Side-chain changes in a minibinder against a GIY-YIG domain-containing protein

The target is a GIY-YIG domain-containing protein from Bacillaceae.

Target sequence: MINKIEALLKEKGYAFDPESWNSINMPYTKTANNPASLDFIQNQLGTTAGIYLFKSANDEILYIGKGAPLFKRIKSHYNKLSIENTRSKRIQYFQSMEQKHPTIFWIEINDQADRELVEHMLAYTLKPLYKKHLFI

Starting binder sequence: MSDEERIQPGVDATRWLVRFRLATPEVPGMKKLVGRNIRRLFKKYAQYPEFRRISEELVAQLNN

Folding the sequences together gives this model.
Amino acid sequence: MINKIEALLKEKGYAFDPESWNSINMPYTKTANNPASLDFIQNQLGTTAGIYLFKSANDEILYIGKGAPLFKRIKSHYNKLSIENTRSKRIQYFQSMEQKHPTIFWIEINDQADRELVEHMLAYTLKPLYKKHLFI
Amino acid sequence: MSDEERIQPGVDATRWLVRFRLATPEVPGMKKLVGRNIRRLFKKYAQYPEFRRISEELVAQLNN
Repeated sequence: MINKIEALLKEKGYAFDPESWNSINMPYTKTANNPASLDFIQNQLGTTAGIYLFKSANDEILYIGKGAPLFKRIKSHYNKLSIENTRSKRIQYFQSMEQKHPTIFWIEINDQADRELVEHMLAYTLKPLYKKHLFI
Repeated sequence: MSDEERIQPGVDATRWLVRFRLATPEVPGMKKLVGRNIRRLFKKYAQYPEFRRISEELVAQLNN
């Protein structure tokens, strides 16, 4: 199954190896939630659509997501680091990721259906620690 | 541009989705995900009977 999926993705030019993807050159920290740092990230991403993931310093896959544009989603994750006294388990999880010193990897995928398929397959194969309902 | 040229991107996308679904029989939620995207294509190309004719044949592979 994985070999067939990799072949199909390669036909469209998509790498199935996240370590070969682009990465965000900004630490995932509360202090990086500021206008200058977010502008730096925006300049890296532009209006690009695609898939991203958080990988911890210990090679754990913490979260997989998609965005059109990617920057909107990534900015939202940085913004969560500054929210005080939340009861949201989702927000608490994204705050807890700061301690793991994650790197954010991303790949451009312009087609909406392709983003949905790739996100779903990566979640199935890489089994990120954050489980979300992709389609039930 | 001819109708045949106009529908080809949608036919190609449908074929890709069918191939992807056939390659992933054990993946939970894939049937629903692929089905949703196929329905989007049928809606996008609803005005072209030739699209429906070709693409229904492709989708029929999922019912074997």

All structures and effects on binding described here are computed rather than measured.

Introduced into the binder, T24E/E26W gives a predicted affinity that is compromised. In the binder's loop, T24 rests against target I5 and M121, whereas E24 leaves M121 and hydrogen-bonds to the target's I2 backbone. W26 adds contact with target M1, I2 and Y124, but binder F20 also loses M121. Contacts near the target's N-terminus may be a poor exchange for that methionine. The starting design remains the incumbent.

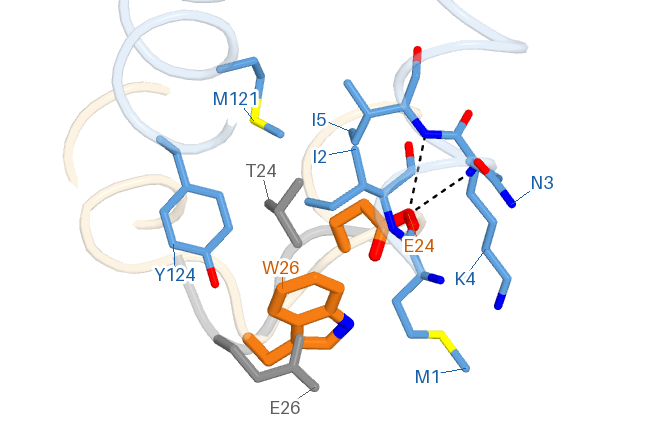
T24E/E26W near target M1, I2, I5, M121 and Y124, with old side chains in gray, new ones in orange and target residues in blue. Each close-up shows one of several predicted models, with close polar atoms joined by dashes; the text follows the consensus of the predictions, so the two can differ.

The predicted outcome of T14V/Q47E is no real change in binding to the target. Neither binder position 14, in helix 1, nor 47, in a loop, keeps a lasting contact with the target before or after. Binder W16 gains a hydrogen bond to the target's L8 backbone without evident benefit, and neither change is kept.

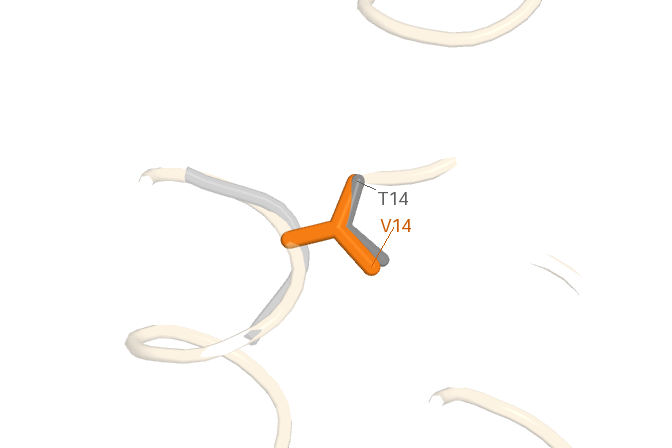
T14V, with no target residue near enough to be drawn.

Should the binder carry L33I/N37Y, its affinity for the target is predicted to rise. In helix 2, I33 keeps the leucine's contacts with target E116, L117 and H120. Y37 preserves the asparagine's contact with target A113 and hydrogen bond to E116, and now also lies against E116. Elsewhere, binder F20 gains target V118 and binder E26 settles against Y124, although loop contacts with target M121 and the salt bridge from binder R40 to E116 disappear. A closer fit may explain the gain, which cannot be assigned to either change alone. This variant becomes the incumbent.

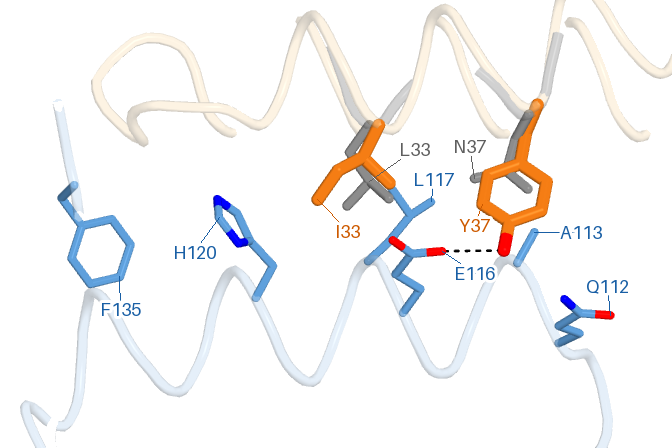
L33I/N37Y beside target A113, E116, L117 and H120.

Introduced into the incumbent, G29S/Y37F gives a computed affinity that is severely compromised. Binder S29 forms a hydrogen bond to target H120, which the glycine only grazes, but the backbone bond from binder P28 to that histidine is lost. F37 stays against target A113 and E116 and reaches Q112, yet lacks the hydroxyl needed to bond with E116. Either missing bond could contribute.

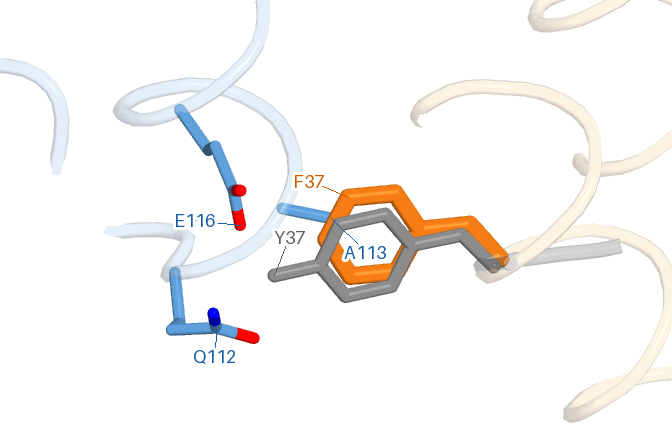
Y37F beside target Q112, A113 and E116.

The modelled outcome of P28M/M30I is a large loss of binding. In the incumbent, P28 meets target Y124 and F135 and bonds through its backbone to H120, while M30 lies across target L117, H120 and M121. The variant cannot be placed reliably on the target, so its contacts are unknown. Removing the rigid proline or putting a branched side chain at position 30 may unsettle the passage from the loop into helix 2.

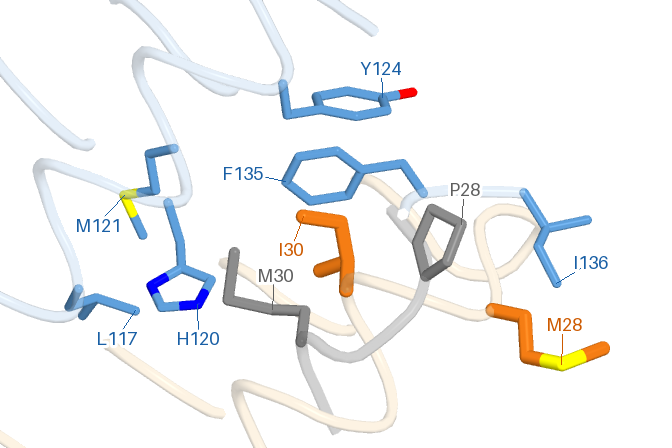
P28M/M30I with target L117, H120, M121, Y124 and F135.

Should the binder carry A23S/I33H, its affinity is expected to fall sharply. The incumbent's A23, in helix 1, touches target K4 and I5, and its I33 sits against target E116, L117 and H120. No dependable arrangement emerges for the variant. Both changes put polar groups where nonpolar side chains meet the target, which plausibly makes burial more costly.

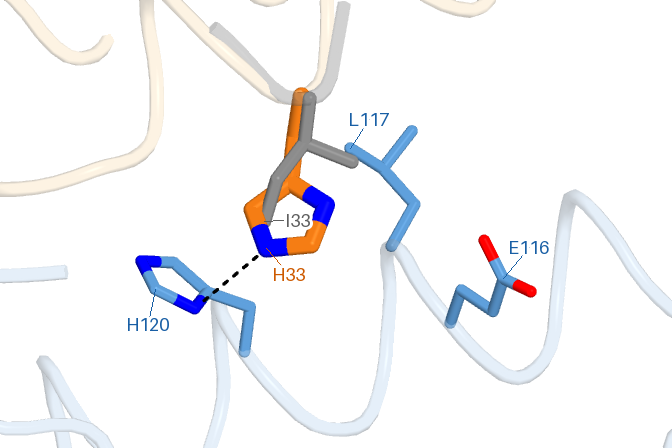
I33H with target E116, L117 and H120.

Introduced into the binder, T24I/E26R gives a predicted affinity that is greatly reduced. I24 keeps target I5 but gives up M1, and R26 abandons the glutamate's contacts with target M1 and Y124. Binder V27 also loses M1, and the P28 backbone no longer bonds to target H120. The loop appears to loosen as a whole, despite a new contact between binder W16 and target M121.

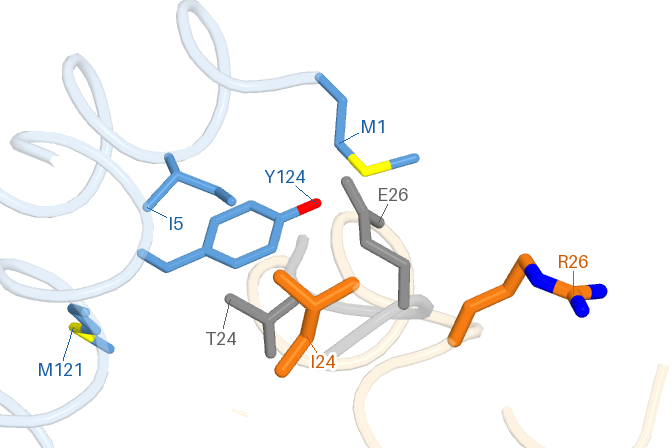
T24I/E26R near target M1, I5, M121 and Y124.

The computed outcome of M30S/Y37L is a large loss of binding to the target. Where binder M30 spans target L117, H120 and M121, the short serine only brushes H120. L37 contacts target A113, E116 and L117 but cannot supply the tyrosine's hydrogen bond. Binder F20 also loses target I5 and V118. A restored salt bridge from binder R40 to target E116 apparently cannot offset these losses.

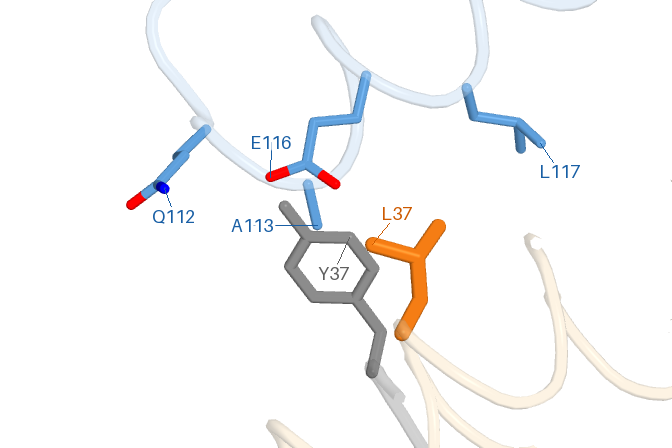
Y37L beside target Q112, A113, E116 and L117.

Should the binder carry A23V/I33S, its predicted affinity will fall steeply. V23 touches target K4 and I5 just as the alanine does. S33, however, loses target E116 and scarcely reaches L117 and H120. Binder V34 picks up L117, while binder E26 leaves target Y124. Reduced nonpolar bulk at position 33 is the likelier cause, though the paired changes leave this unproven.

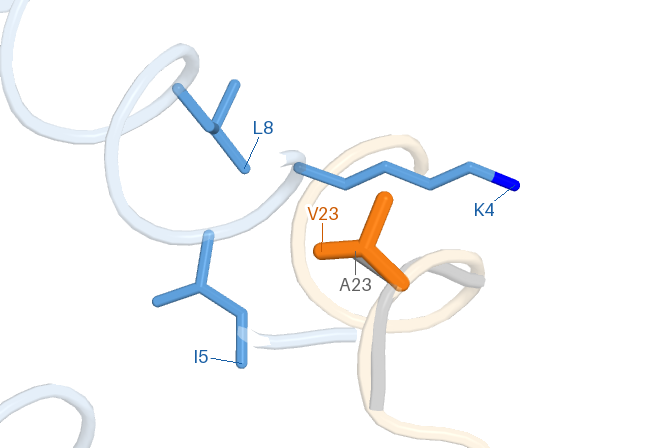
A23V beside target K4, I5 and L8.

Introduced into the incumbent, L17F/A23W gives a modelled affinity that is much weaker. F17 reaches target A113 and L117, where the leucine makes only a glancing contact with L117. W23 trades target K4 and I5 for L8. Binder F20 and T24 both lose I5 as well, and F20 loses target V118, suggesting that the larger rings crowd helix 1 out of its fit.

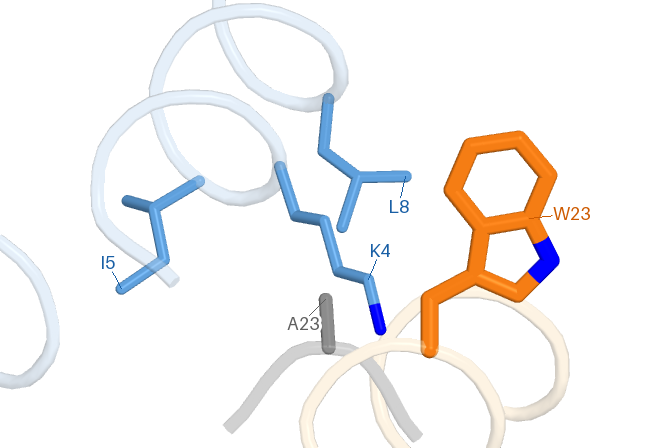
A23W with target K4, I5 and L8.

The predicted outcome of R19K/R36M is a major loss of binding. In the incumbent, R19 lies against target L8 and forms a salt bridge with E11, while R36 pairs with target E116. The variant's placement is too uncertain to give contacts. Methionine removes the charge and lysine keeps it on a shorter side chain, so weakened ion pairing on either helix is a possible cause.

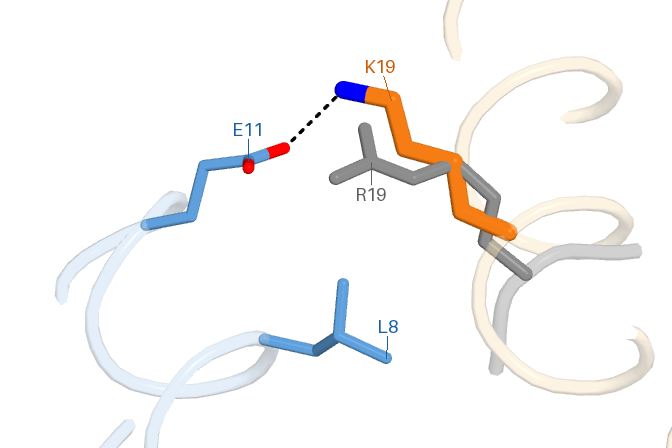
R19K with target L8 and E11.

Should the binder carry F20Y/Y37L, its affinity for the target is predicted to fall. Y20 keeps target L8 and L117 but exchanges I5 and V118 for L9, perhaps because its hydroxyl suits this nonpolar patch poorly. L37 contacts target A113 and L117 and loses E116. Binder R40 gains a hydrogen bond to target Q112, but as in the other variants that replace Y37, the bond from position 37 to E116 is absent.

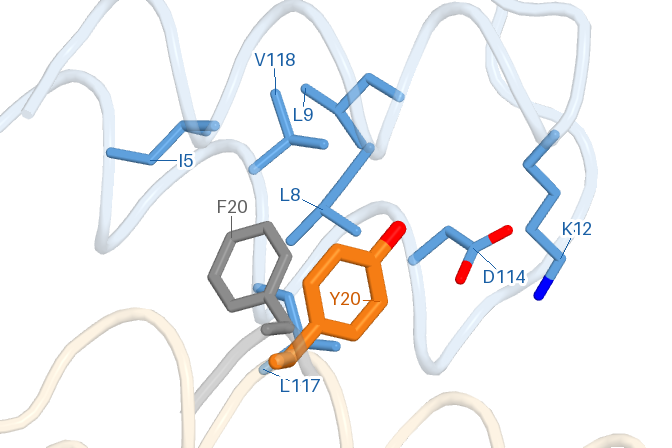
F20Y among target I5, L8, L9, L117 and V118.

Introduced into the binder, A13E/R39K gives a predicted affinity that is improved. In helix 1, A13 has no persistent partner, whereas E13 forms a salt bridge with target K12, though it also approaches the like charges of target D111 and D114. Binder position 39 makes no lasting target contact as either arginine or lysine. The new ion pair is the most plausible source of the gain, but it is not tested alone. Both changes join L33I/N37Y in the new incumbent.

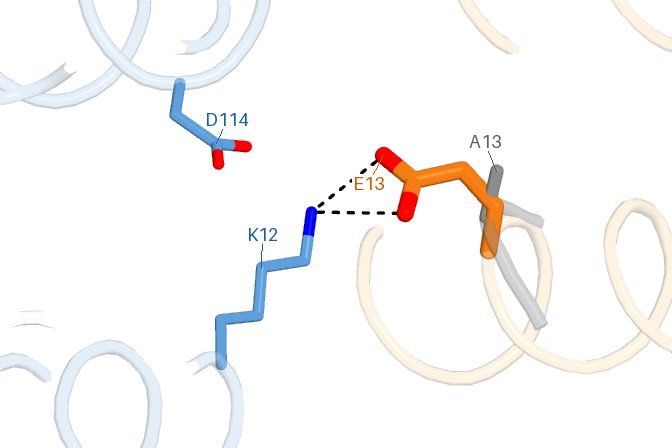
A13E beside target K12 and D114.

The computed outcome of T24Y/Y37N is a large loss of binding. The incumbent's T24 contacts target M1 and I5, and its Y37 lies against target A113 and E116, bonding to the latter. The variant yields no trustworthy complex. Asparagine bonds to E116 in the starting design, so hydrogen-bonding ability alone does not explain the result. Excess bulk at position 24 or loss of the ring at 37 may be responsible.

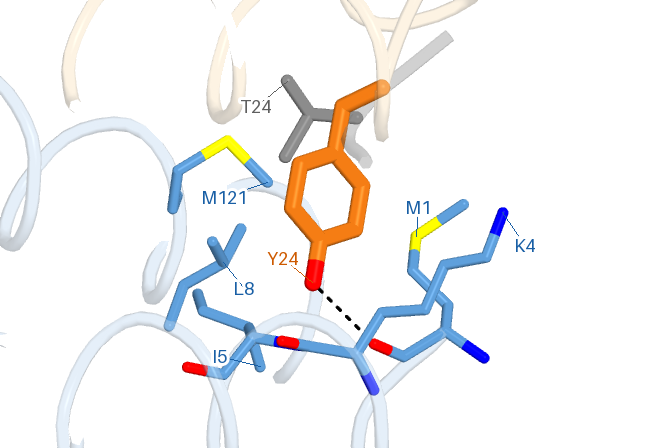
T24Y with target M1, K4, I5, L8 and M121.

Should the binder carry M30V/V59L, its modelled affinity will fall. V30 loses target L117 and only skims H120 and M121, all of which the methionine reaches. Binder F20 moves from target V118 to M121. Position 59, in binder helix 3, has no regular target contact in either form, so the result points toward a need for length at position 30, consistent with the serine variant.

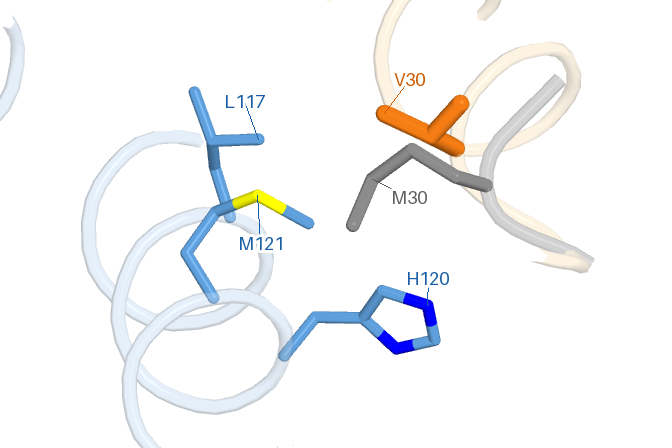
M30V beside target L117, H120 and M121.

Introduced into the incumbent, E13A/I33L gives a predicted affinity that is severely compromised. Both changes restore starting residues. A13 gives up the salt bridge to target K12, along with the proximity to like charges at D111 and D114. L33 touches target E116, L117 and H120 just as isoleucine does. The result supports a useful role for the salt bridge, although the contacts do not fully explain so large a drop, and side-chain shape at position 33 may also matter.

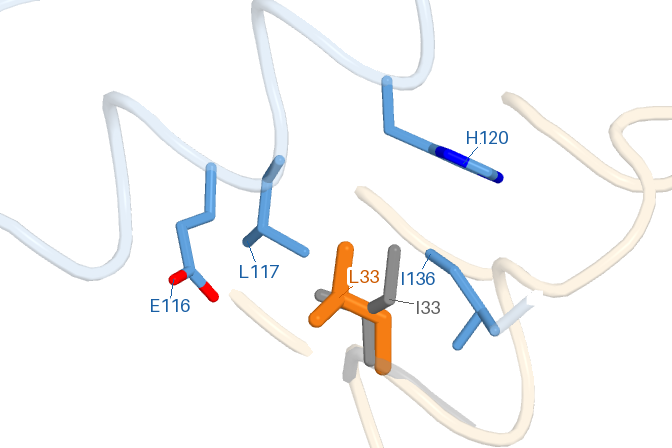
I33L beside target E116, L117 and H120.

The expected outcome of L17R/E26K is a large loss of binding to the target. In the incumbent, L17 lies at the edge of target L117 and E26 rests against target Y124. The variant has no reliably modelled position. A charged arginine beside a nonpolar surface may be unfavorable, as may the charge reversal at position 26, which also accompanies a large predicted loss in T24I/E26R.

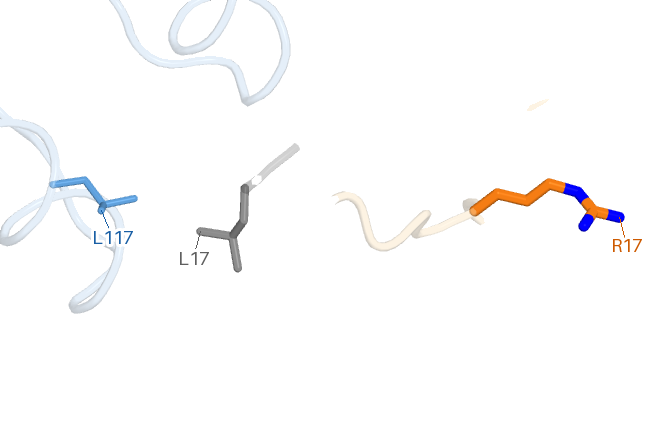
L17R near target L117, with the variant laid onto the earlier design's pose.

Should the binder carry P28G/R40K, its affinity is predicted to fall sharply. G28 loses the proline's contact with target Y124 and backbone bond to H120. K40 forms a salt bridge with target D111, where the arginine only grazes Q112. The binder shifts, bringing its Y37 onto target D114 and L117 and taking its W16 off L9 and D114. A more flexible loop, the new ion pair or both may draw it into a poorer position.

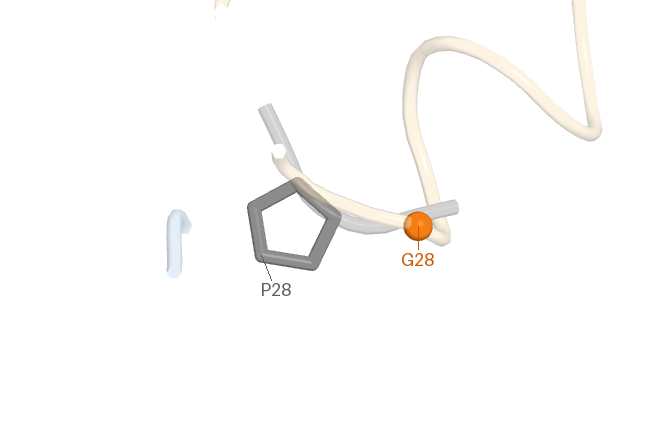
P28G, with the old binder laid onto the new pose and no target residue near enough to be drawn.

The best design overall carries A13E/L33I/N37Y/R39K. It is predicted to bind better than the starting design, and its interface is modelled with confidence.

Final binder sequence: MSDEERIQPGVDETRWLVRFRLATPEVPGMKKIVGRYIKRLFKKYAQYPEFRRISEELVAQLNN

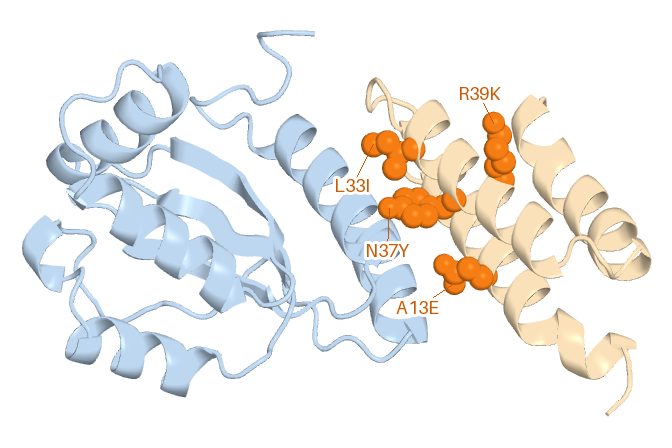
The whole final complex, with the target in pale blue, the binder in pale orange and side chains that differ from the start as orange spheres.

The predictions favor a binder that covers the target's nonpolar helical surface and pairs with the charges around it, although the paired changes make each preference an inference. Helix 1 supplies aromatic side chains, with W16 against target L8, L9, K12, D114 and L117, and F20 against I5, L8, L117 and V118. Helix 2 does best with a long methionine at 30 and isoleucine at 33 over target L117 and H120, and a tyrosine at 37 that offers both a ring and a hydrogen bond to target E116. Between them, the favored binder keeps a small A23 and T24 near the target's N-terminus, E26 and V27 against target Y124, and P28 bonding through its backbone to target H120. At the rim, binder E13, R19 and R36 pair with target K12, E11 and E116, respectively.

The predictions disfavor shorter side chains at binder position 30, polar ones at 33, a hydroxyl on F20, large rings at 23 or 24, and positive charge at 17 or 26. They also argue against replacing P28, Y37 or the residues that form the rim salt bridges, even when the replacement makes new contacts of its own.